The target is a prevent-host-death family protein from Nocardiopsaceae. Its binding site combines strands, a short loop and helical surface, with hydrophobic side chains lying among polar and charged ones.

Target sequence: MAVIRAEHVEELLRGAVPEPVLVVRRGAAEVVPKARLGDPEYRGALQVVSRQDLVDGEAAEDAAALARNLDATLSKLGG

The starting binder, an antibody Fv: VH: QVQLVQSGAEVKKPGASVKVSCKAFGYTFDFSVMHWVRQAPGQGLEWVGWIILSNGKTNYAQKFQGRVTMTRDTSISTAYMELSRLRSDDTAVYYCARFKLIRSDFDIWGQGTMVTVSS VL: DIQMTQSPSSVSASVGDRVTIACRASESIGDDLNWYQQRPGKAPQLLIYAASNLESGVPSRFSGSGSGTDFTLTINSLQPEDFATYYCQQFESSPSTFGGGTKLEIK

The two are predicted to dock like this:
């Protein structure tokens, strides 16, 4: 099962979460507000990408393609 | 503008240590992986290791295991590579390079730091 | 570790020539291959990612092809600024490894 999936990218790009960031924590992907990154439960989380970074990165691909790319890269880092 | 700026050239004696810094500008530092790559004079590129900037997790090439330490200070957007017990064959230009997760490539490189190890 | 073999190690060519540089992986890497250009005294710069995709700002005379184990970088109509060393790099597995480089000399 992929850790980063299309629904995470969809939420990152178009969801209601303010200043959203995609993180991976204990093998699970989650979209959280940037303000939550200081909380103890996110210490040690892998911070993958923000909405702004994804937009600025010329990511014109659909959400499924972006999710596959991010998940493949995550796997190569040992997850 | 996006860039990586490295600390200046170093001259060291065998047995000493060197710590190279790499400061990021114009992008969100924490969302990337920093790789370190070196190049001995007249030689090709050699991967040293990486550090995940958000959590500090590292992975080092086997030949550097035990001699290299990669760290970062996210408050000043700076990554570091320290190499200890220097030998003459550690003489090289050391580069930091941003690893872009979405494409798995090194799209931004620092200007390089020459480390010379001579008696 | 995946070994990357580049050929030739150097090539001498004239402005306007077509140049082809080869890169072979010791095992299949799919399309997980990047090409970099390094001009003398400068850091490497990304040219091609994922075997065949041109990085933004790179002239269209550069192209990449291949998959699996055999890859090529082609420069159509060589220009004076293309004098450089070219490296391939696999990112299929850790450690990420580079080819030995191909030095392109302009006559």
């Amino acid at each position: 099962m992929a850790v980063i999936r299309a629904e995470h990218v969809e939420e990152l790009l178009r969801g209601a979460v303010p200043e959203p960031v995609l993180v991976v924590r204990r093998g699970a992907a989650e979209v959280v507000p940037k303000a939550r990154l200081g909380d103890p439960e996110y210490r040690g989380a892998l911070q993958v990408v923000s909405r702004q970074d994804l937009v600025d990165g010329e990511a014109a691909e659909d959400a499924a393609a972006l999710a596959r790319n991010l998940d493949a890269t995550l796997s190569k880092l040992g997850g | 503008q996006v860039q990586l700026v490295q600390s200046g050239a170093e001259v060291k004696k065998p047995g000493a240590s060197v710590k190279v810094s790499c400061k990021a500008f114009g992008y969100t530092f924490d969302f990337s992986v920093m790789h370190w790559v070196r190049q001995a004079p007249g030689q090709g590129l050699e991967w040293v290791g990486w550090i995940i900037l958000s959590n500090g997790k590292t992975n080092y090439a086997q030949k550097f295991q035990g001699r290299v330490t990669m760290t970062r200070d996210t408050s000043i957007s700076t990554a570091y590579m320290e190499l200890s017990r220097l030998r003459s064959d550690d003489t090289a230009v050391y580069y930091c390079a941003r690893f872009k997760l979405i494409r798995s490539d090194f799209d931004i490189w620092g200007q390089g730091t020459m480390v010379t190890v001579s008696s | 570790d995946i070994q990357m073999t580049q050929s030739p190690s150097s090539v001498s060519a004239s402005v306007g020539d077509r140049v082809t540089i080869a890169c072979r992986a010791s095992e299949s890497i799919g399309d997980d291959l990047n090409w970099y250009q390094q001009r003398p005294g400068k850091a490497p710069q990304l040219l091609i990612y994922a075997a065949s995709n041109l990085e933004s700002g790179v002239p269209s005379r550069f192209s990449g092809s291949g998959s699996g184990t055999d890859f090529t970088l082609t420069i159509n109509s060589l220009q004076p600024e293309d004098f450089a060393t070219y490296y391939c790099q696999q990112f299929e597995s850790s450690p990420s490894t580079f080819g030995g480089g191909t030095k392109l000399e302009i006559k």

Residues are numbered sequentially along each chain, not by an antibody scheme, and "heavy" and "light" mark the binder's chains. All structures and binding effects described here were computed, not observed.

## Mutant 1: heavy Asp30 to Leu, Val33 to Phe

In CDR-H1, heavy Asp30 grazed target Gln47, and heavy Val33 rested against target Leu77. Substituting Leu and Phe was worth a look, because it impaired predicted binding. The starting design remained the incumbent, the best so far.

The leucine packed against target Gln47, and the phenylalanine reached target Leu46 and Leu77. These added contacts did not explain the loss.

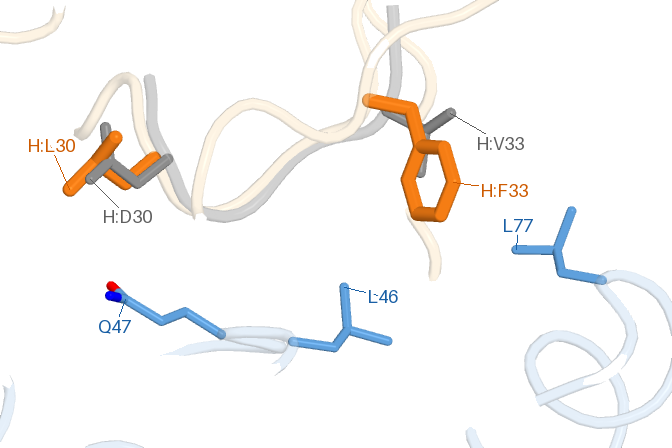
Heavy Asp30 to Leu and Val33 to Phe, with old side chains gray, new ones orange, and target Leu46, Gln47 and Leu77 blue. Throughout, dashed lines are the polar contacts of just the one model drawn; the text goes by what most predictions agree on, which may be fewer bonds.

## Mutant 2: heavy Phe31 to His, Ile102 to Leu

Heavy Phe31 lay across target Val21 and the strand from Gln47 to Ser50, while heavy Ile102, in CDR-H3, touched target Leu70. With His and Leu in place, the binder was predicted to roughly match the incumbent, and neither was kept.

The histidine covered less of the strand but hydrogen-bonded to target Gln47 and Asp53, possibly an even trade. The leucine touched target Leu54 and Leu70.

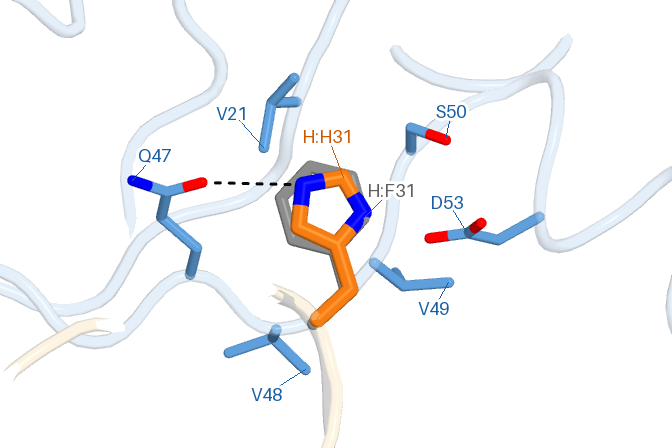
Heavy Phe31 to His beside target Val21, Gln47 to Ser50, and Asp53.

## Mutant 3: heavy Ser54 to Thr, Lys57 to Gln

In CDR-H2, heavy Ser54 hydrogen-bonded to the target backbone at Ala45 and Gln47, and heavy Lys57 brushed target Leu77 and Gly78. With Thr and Gln, predicted binding stayed about level, so the incumbent stood.

The threonine bonded to the backbone of target Gly44 and Ala45, while the glutamine found no lasting partner. The binder shifted, gaining contacts at the target's C-terminus that perhaps offset those lost by heavy Phe31 and Leu101.

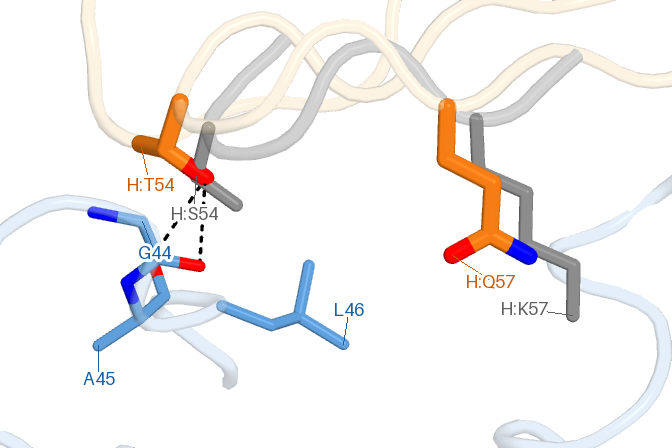
Heavy Ser54 to Thr and Lys57 to Gln with target Gly44 to Leu46, the old binder overlaid on the new pose.

## Mutant 4: heavy Ile102 to Val

Heavy Ile102 sat against target Leu70. Shortening it to Val was informative, because it hardly moved predicted binding. The incumbent stayed.

The valine still touched target Leu70, along with Val49 and Glu58, suggesting some latitude in aliphatic size here.

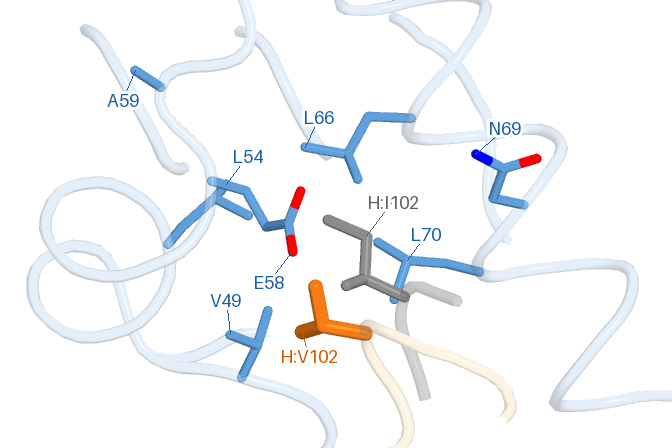
Heavy Ile102 to Val near target Val49, Glu58 and Leu70.

## Mutant 5: heavy Phe31 to Asn, Asn55 to Asp

Heavy Phe31 covered the target strand, and heavy Asn55 touched target Gly44. With Asn and Asp in their places, the binder was predicted to underperform the incumbent, and both were dropped.

The new asparagine contacted only target Gln47, and the aspartate had no stable contact. The binder shifted, and heavy Ser54 lost its hydrogen bonds. New contacts at the target's C-terminus apparently could not compensate.

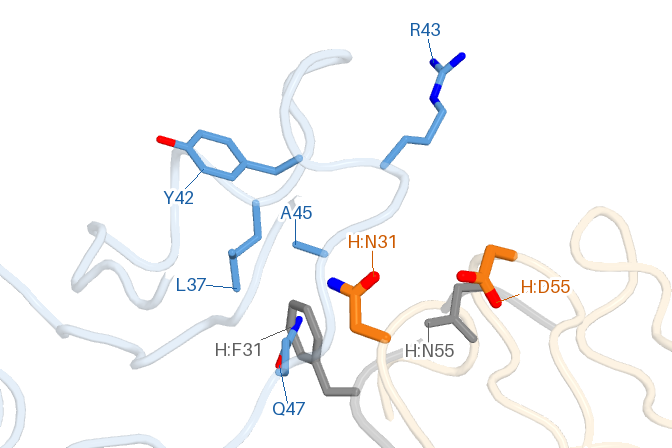
Heavy Phe31 to Asn and Asn55 to Asp near target Arg43, Ala45 and Gln47, the old binder overlaid on the new pose.

## Mutant 6: heavy Ser54 to Thr, Phe99 to Glu

Heavy Ser54 bonded to the target backbone, and heavy Phe99, in CDR-H3, leaned on target Thr73. With Thr and Glu, predicted binding fell sharply, and the pair was discarded.

No reliable complex emerged. Since the threonine was tolerated in mutant 3, suspicion fell on the glutamate, which may have put a charge into a largely nonpolar patch.

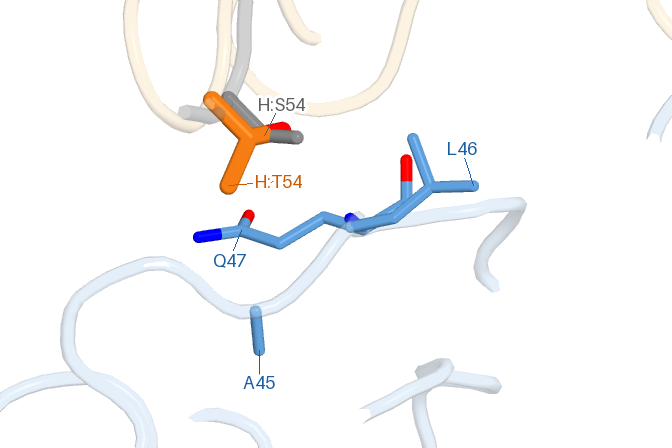
Heavy Ser54 to Thr near target Ala45 to Gln47, the mutant overlaid on the earlier pose.

## Mutant 7: heavy Ser54 to Leu, Ile102 to Val

Heavy Ser54 held the backbone of target Ala45 and Gln47, and heavy Ile102 met target Leu70. Substituting Leu and Val deserved attention, because it severely impaired predicted binding. Neither was kept.

The binder could not be placed with confidence. The valine alone had been neutral, which implicated the leucine, a bulkier side chain unable to hydrogen-bond.

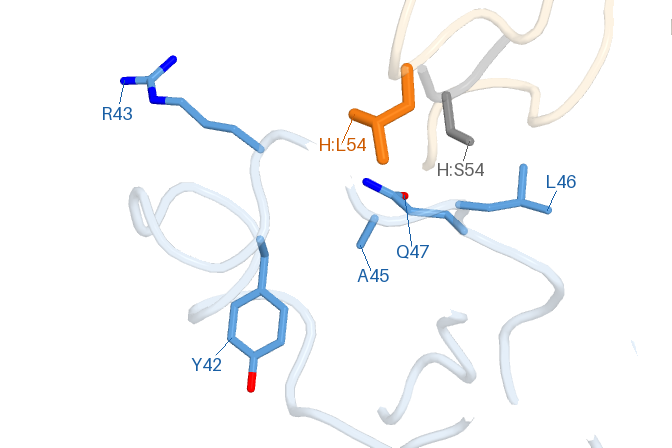
Heavy Ser54 to Leu near target Tyr42, Ala45 and Gln47.

## Mutant 8: heavy Trp50 to Ala, Leu101 to Val

Heavy Trp50 and Leu101 both pressed on target Leu77, and the latter also touched target Val48 and Thr73. With Ala and Val in place, the binder was predicted to fall far short of the incumbent, which stood.

There was no dependable structure to inspect. Shrinking both side chains probably hollowed out the hydrophobic center, though their effects could not be separated.

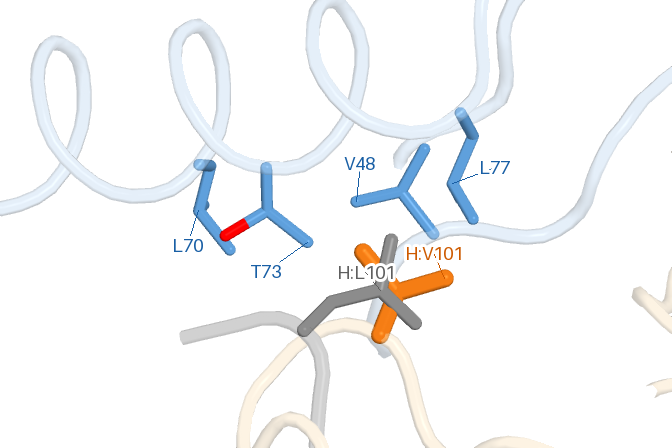
Heavy Leu101 to Val among target Val48, Leu70, Thr73 and Leu77.

## Mutant 9: heavy Asp30 to Ser, light Asp32 to Tyr

Heavy Asp30 skimmed target Gln47, and light Asp32, in CDR-L1, formed a salt bridge with target Lys76. With Ser and Tyr, predicted binding essentially stayed put, as did the incumbent.

The serine hydrogen-bonded to target Gln47, and the tyrosine packed against target Lys76. Light Glu92 took over the salt bridge, which may have cushioned the change.

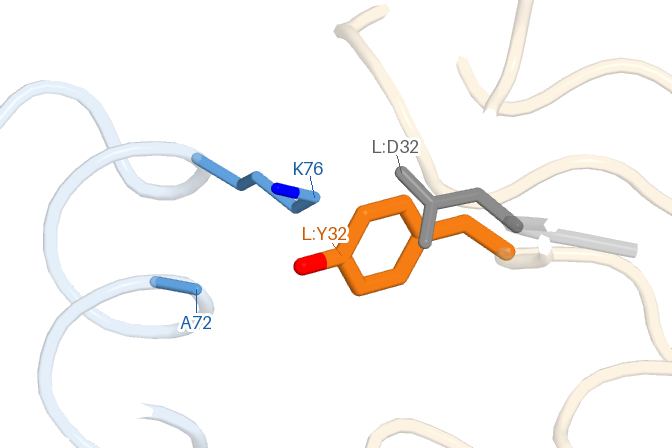
Light Asp32 to Tyr beside target Ala72 and Lys76.

## Mutant 10: heavy Thr28 to Arg, light Glu92 to Asp

Heavy Thr28 made glancing contact with target Asp53, as did light Glu92, in CDR-L3, with target Lys76. Substituting Arg and Asp was instructive, because it weakened predicted binding. Both were dropped.

The arginine ended up near target Lys34, so repulsion between positive charges was a plausible cause. The aspartate remained only marginally in contact.

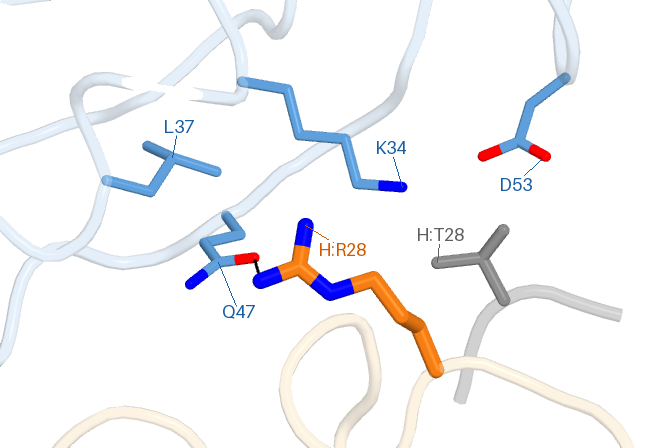
Heavy Thr28 to Arg near target Lys34, Leu37, Gln47 and Asp53.

## Mutant 11: heavy Leu101 to Phe

Heavy Leu101 nestled among target Val48, Thr73 and Leu77, its backbone hydrogen-bonded to that threonine. With Phe in place, the binder was predicted to outbind the incumbent, and it took over.

The ring kept those neighbors and added target Leu46, probably filling the space between strand and helix more completely. That apparently outweighed losing the backbone bond, heavy Val33's contact with target Leu77, and heavy Ser54's bond to target Ala45.

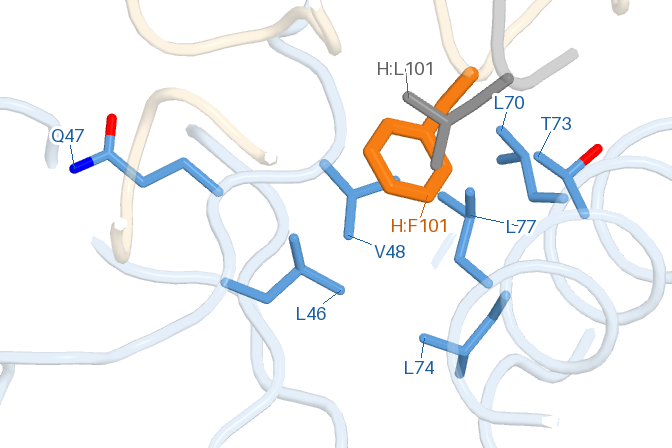
Heavy Leu101 to Phe among target Leu46, Val48, Thr73 and Leu77.

## Mutant 12: heavy Asn55 to Met, light Glu92 to Tyr

Heavy Asn55 touched target Gly44, and light Glu92 just reached target Lys76. With Met and Tyr, predicted binding held about steady, and neither was adopted.

The methionine picked up target Leu46 as heavy Ile52 let go of it, seemingly just exchanging one contact for another. The tyrosine scarcely engaged the target.

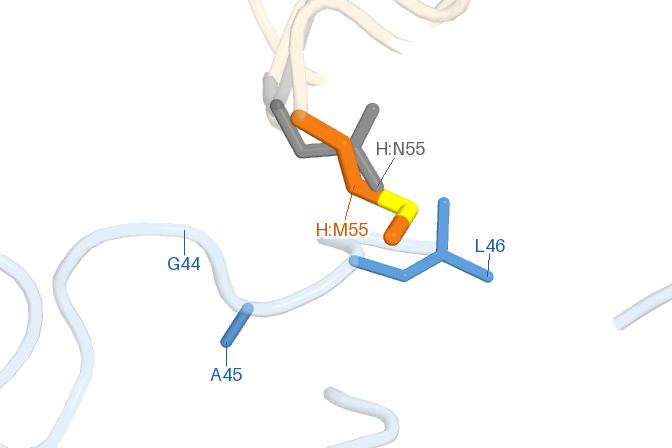
Heavy Asn55 to Met beside target Gly44, Ala45 and Leu46.

## Mutant 13: heavy Phe31 to His, Ser104 to Thr

Heavy Phe31 spanned the target strand, and heavy Ser104, in CDR-H3, hydrogen-bonded to target Thr73. With His and Thr, predicted binding went down, so the incumbent remained.

The threonine replaced that bond with packing. The binder shifted, with the histidine moving toward target Leu37, Arg43 and Ala45. Heavy Ile52 and Ser54 lost hold of target Leu46 and Gln47, a possible source of the penalty.

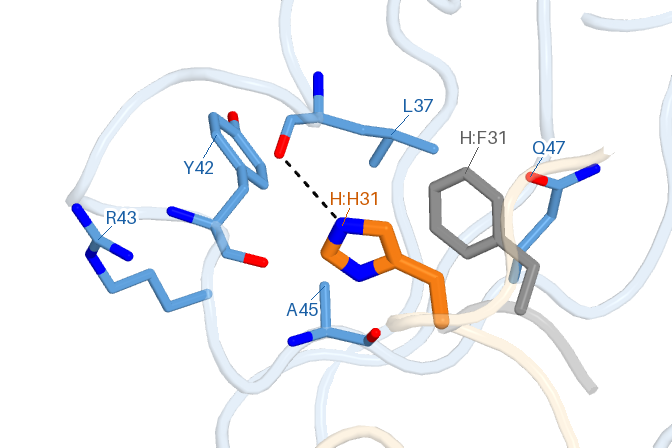
Heavy Phe31 to His near target Leu37, Arg43, Ala45 and Gln47, the old binder overlaid on the new pose.

## Mutant 14: heavy Ser54 to Asn, Phe101 to Leu

Heavy Ser54 bonded to the backbone of target Gln47, and heavy Phe101 contacted target Leu46, Val48, Thr73 and Leu77. Substituting Asn and Leu was worth examining, because it greatly impaired predicted binding. The pair was discarded.

The modelled placement was too uncertain to read. Reverting to leucine presumably gave back the earlier gain, but this mutant differed from the start only by the asparagine, suggesting that it fitted poorly against the target backbone.

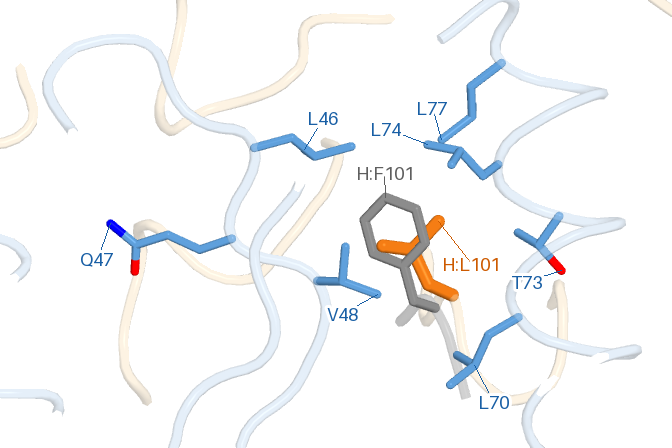
Heavy Phe101 to Leu among target Leu46, Val48, Thr73 and Leu77.

## Mutant 15: heavy Ser104 to Thr, light Glu55 to Gln

Heavy Ser104 hydrogen-bonded to target Thr73, while light Glu55, in CDR-L2, had no consistent target contact. With Thr and Gln in place, the binder was predicted to outbind the incumbent, and both were carried forward.

The threonine packed against target Thr73, and the glutamine still lacked a steady partner. Elsewhere, heavy Phe99 and light Phe91 reached target Leu77, and light Glu92 formed a salt bridge with target Lys76. The benefit may have been indirect, and neither substitution could be credited alone.

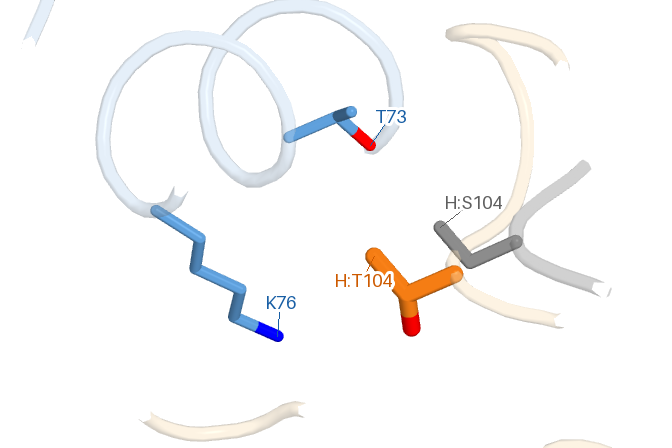
Heavy Ser104 to Thr beside target Thr73 and Lys76.

## Mutant 16: heavy Phe31 to His, Phe99 to Met

Heavy Phe31 covered target Val21 and Gln47 to Ser50, and heavy Phe99 touched target Thr73 and Leu77. With His and Met, predicted binding went up, making this the incumbent.

The histidine kept target Val21 and hydrogen-bonded to target Gln47 and Asp53. The methionine retained target Leu77, though neither it nor heavy Phe101 now packed against target Thr73. The same histidine had appeared in neutral and losing mutants, so the gain probably depended on the methionine or on the combination of substitutions.

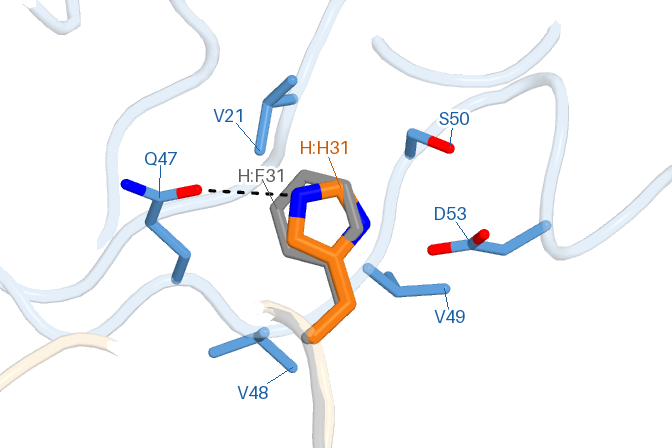
Heavy Phe31 to His with target Val21, Gln47 to Ser50, and Asp53.

## What the predictions favor

Mutant 16 was the best design overall, predicted to bind far better than the start. It carried heavy His31, Met99, Phe101 and Thr104, plus light Gln55.

Final sequence: VH: QVQLVQSGAEVKKPGASVKVSCKAFGYTFDHSVMHWVRQAPGQGLEWVGWIILSNGKTNYAQKFQGRVTMTRDTSISTAYMELSRLRSDDTAVYYCARMKFIRTDFDIWGQGTMVTVSS VL: DIQMTQSPSSVSASVGDRVTIACRASESIGDDLNWYQQRPGKAPQLLIYAASNLQSGVPSRFSGSGSGTDFTLTINSLQPEDFATYYCQQFESSPSTFGGGTKLEIK

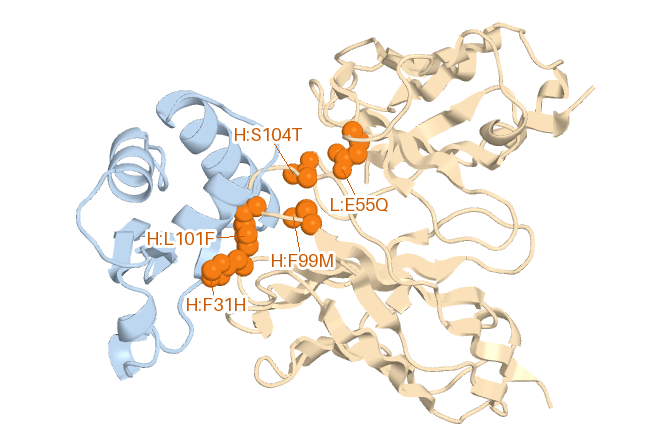
The final complex, with the target pale blue, the binder pale orange and the substituted side chains as orange spheres.

The predictions favored a well-filled hydrophobic center: an aromatic ring at heavy 101 against target Leu46, Val48 and Leu77, with heavy Trp50, heavy Met99 and light Phe91 also around Leu77. Beside it, an aliphatic residue at heavy 102 suited target Leu70, and heavy Thr104 met target Thr73.

At the edges, they favored a small hydroxyl side chain at heavy 54 for the target backbone, a ring at heavy 31 (Phe or, depending on context, His) for the strand, and a light-chain acid near target Lys76.

The changes to avoid, inferred from paired substitutions, were shrinking the central hydrophobic residues, putting Glu at heavy 99, putting Leu or Asn at heavy 54, and bringing positive charge near target Lys34.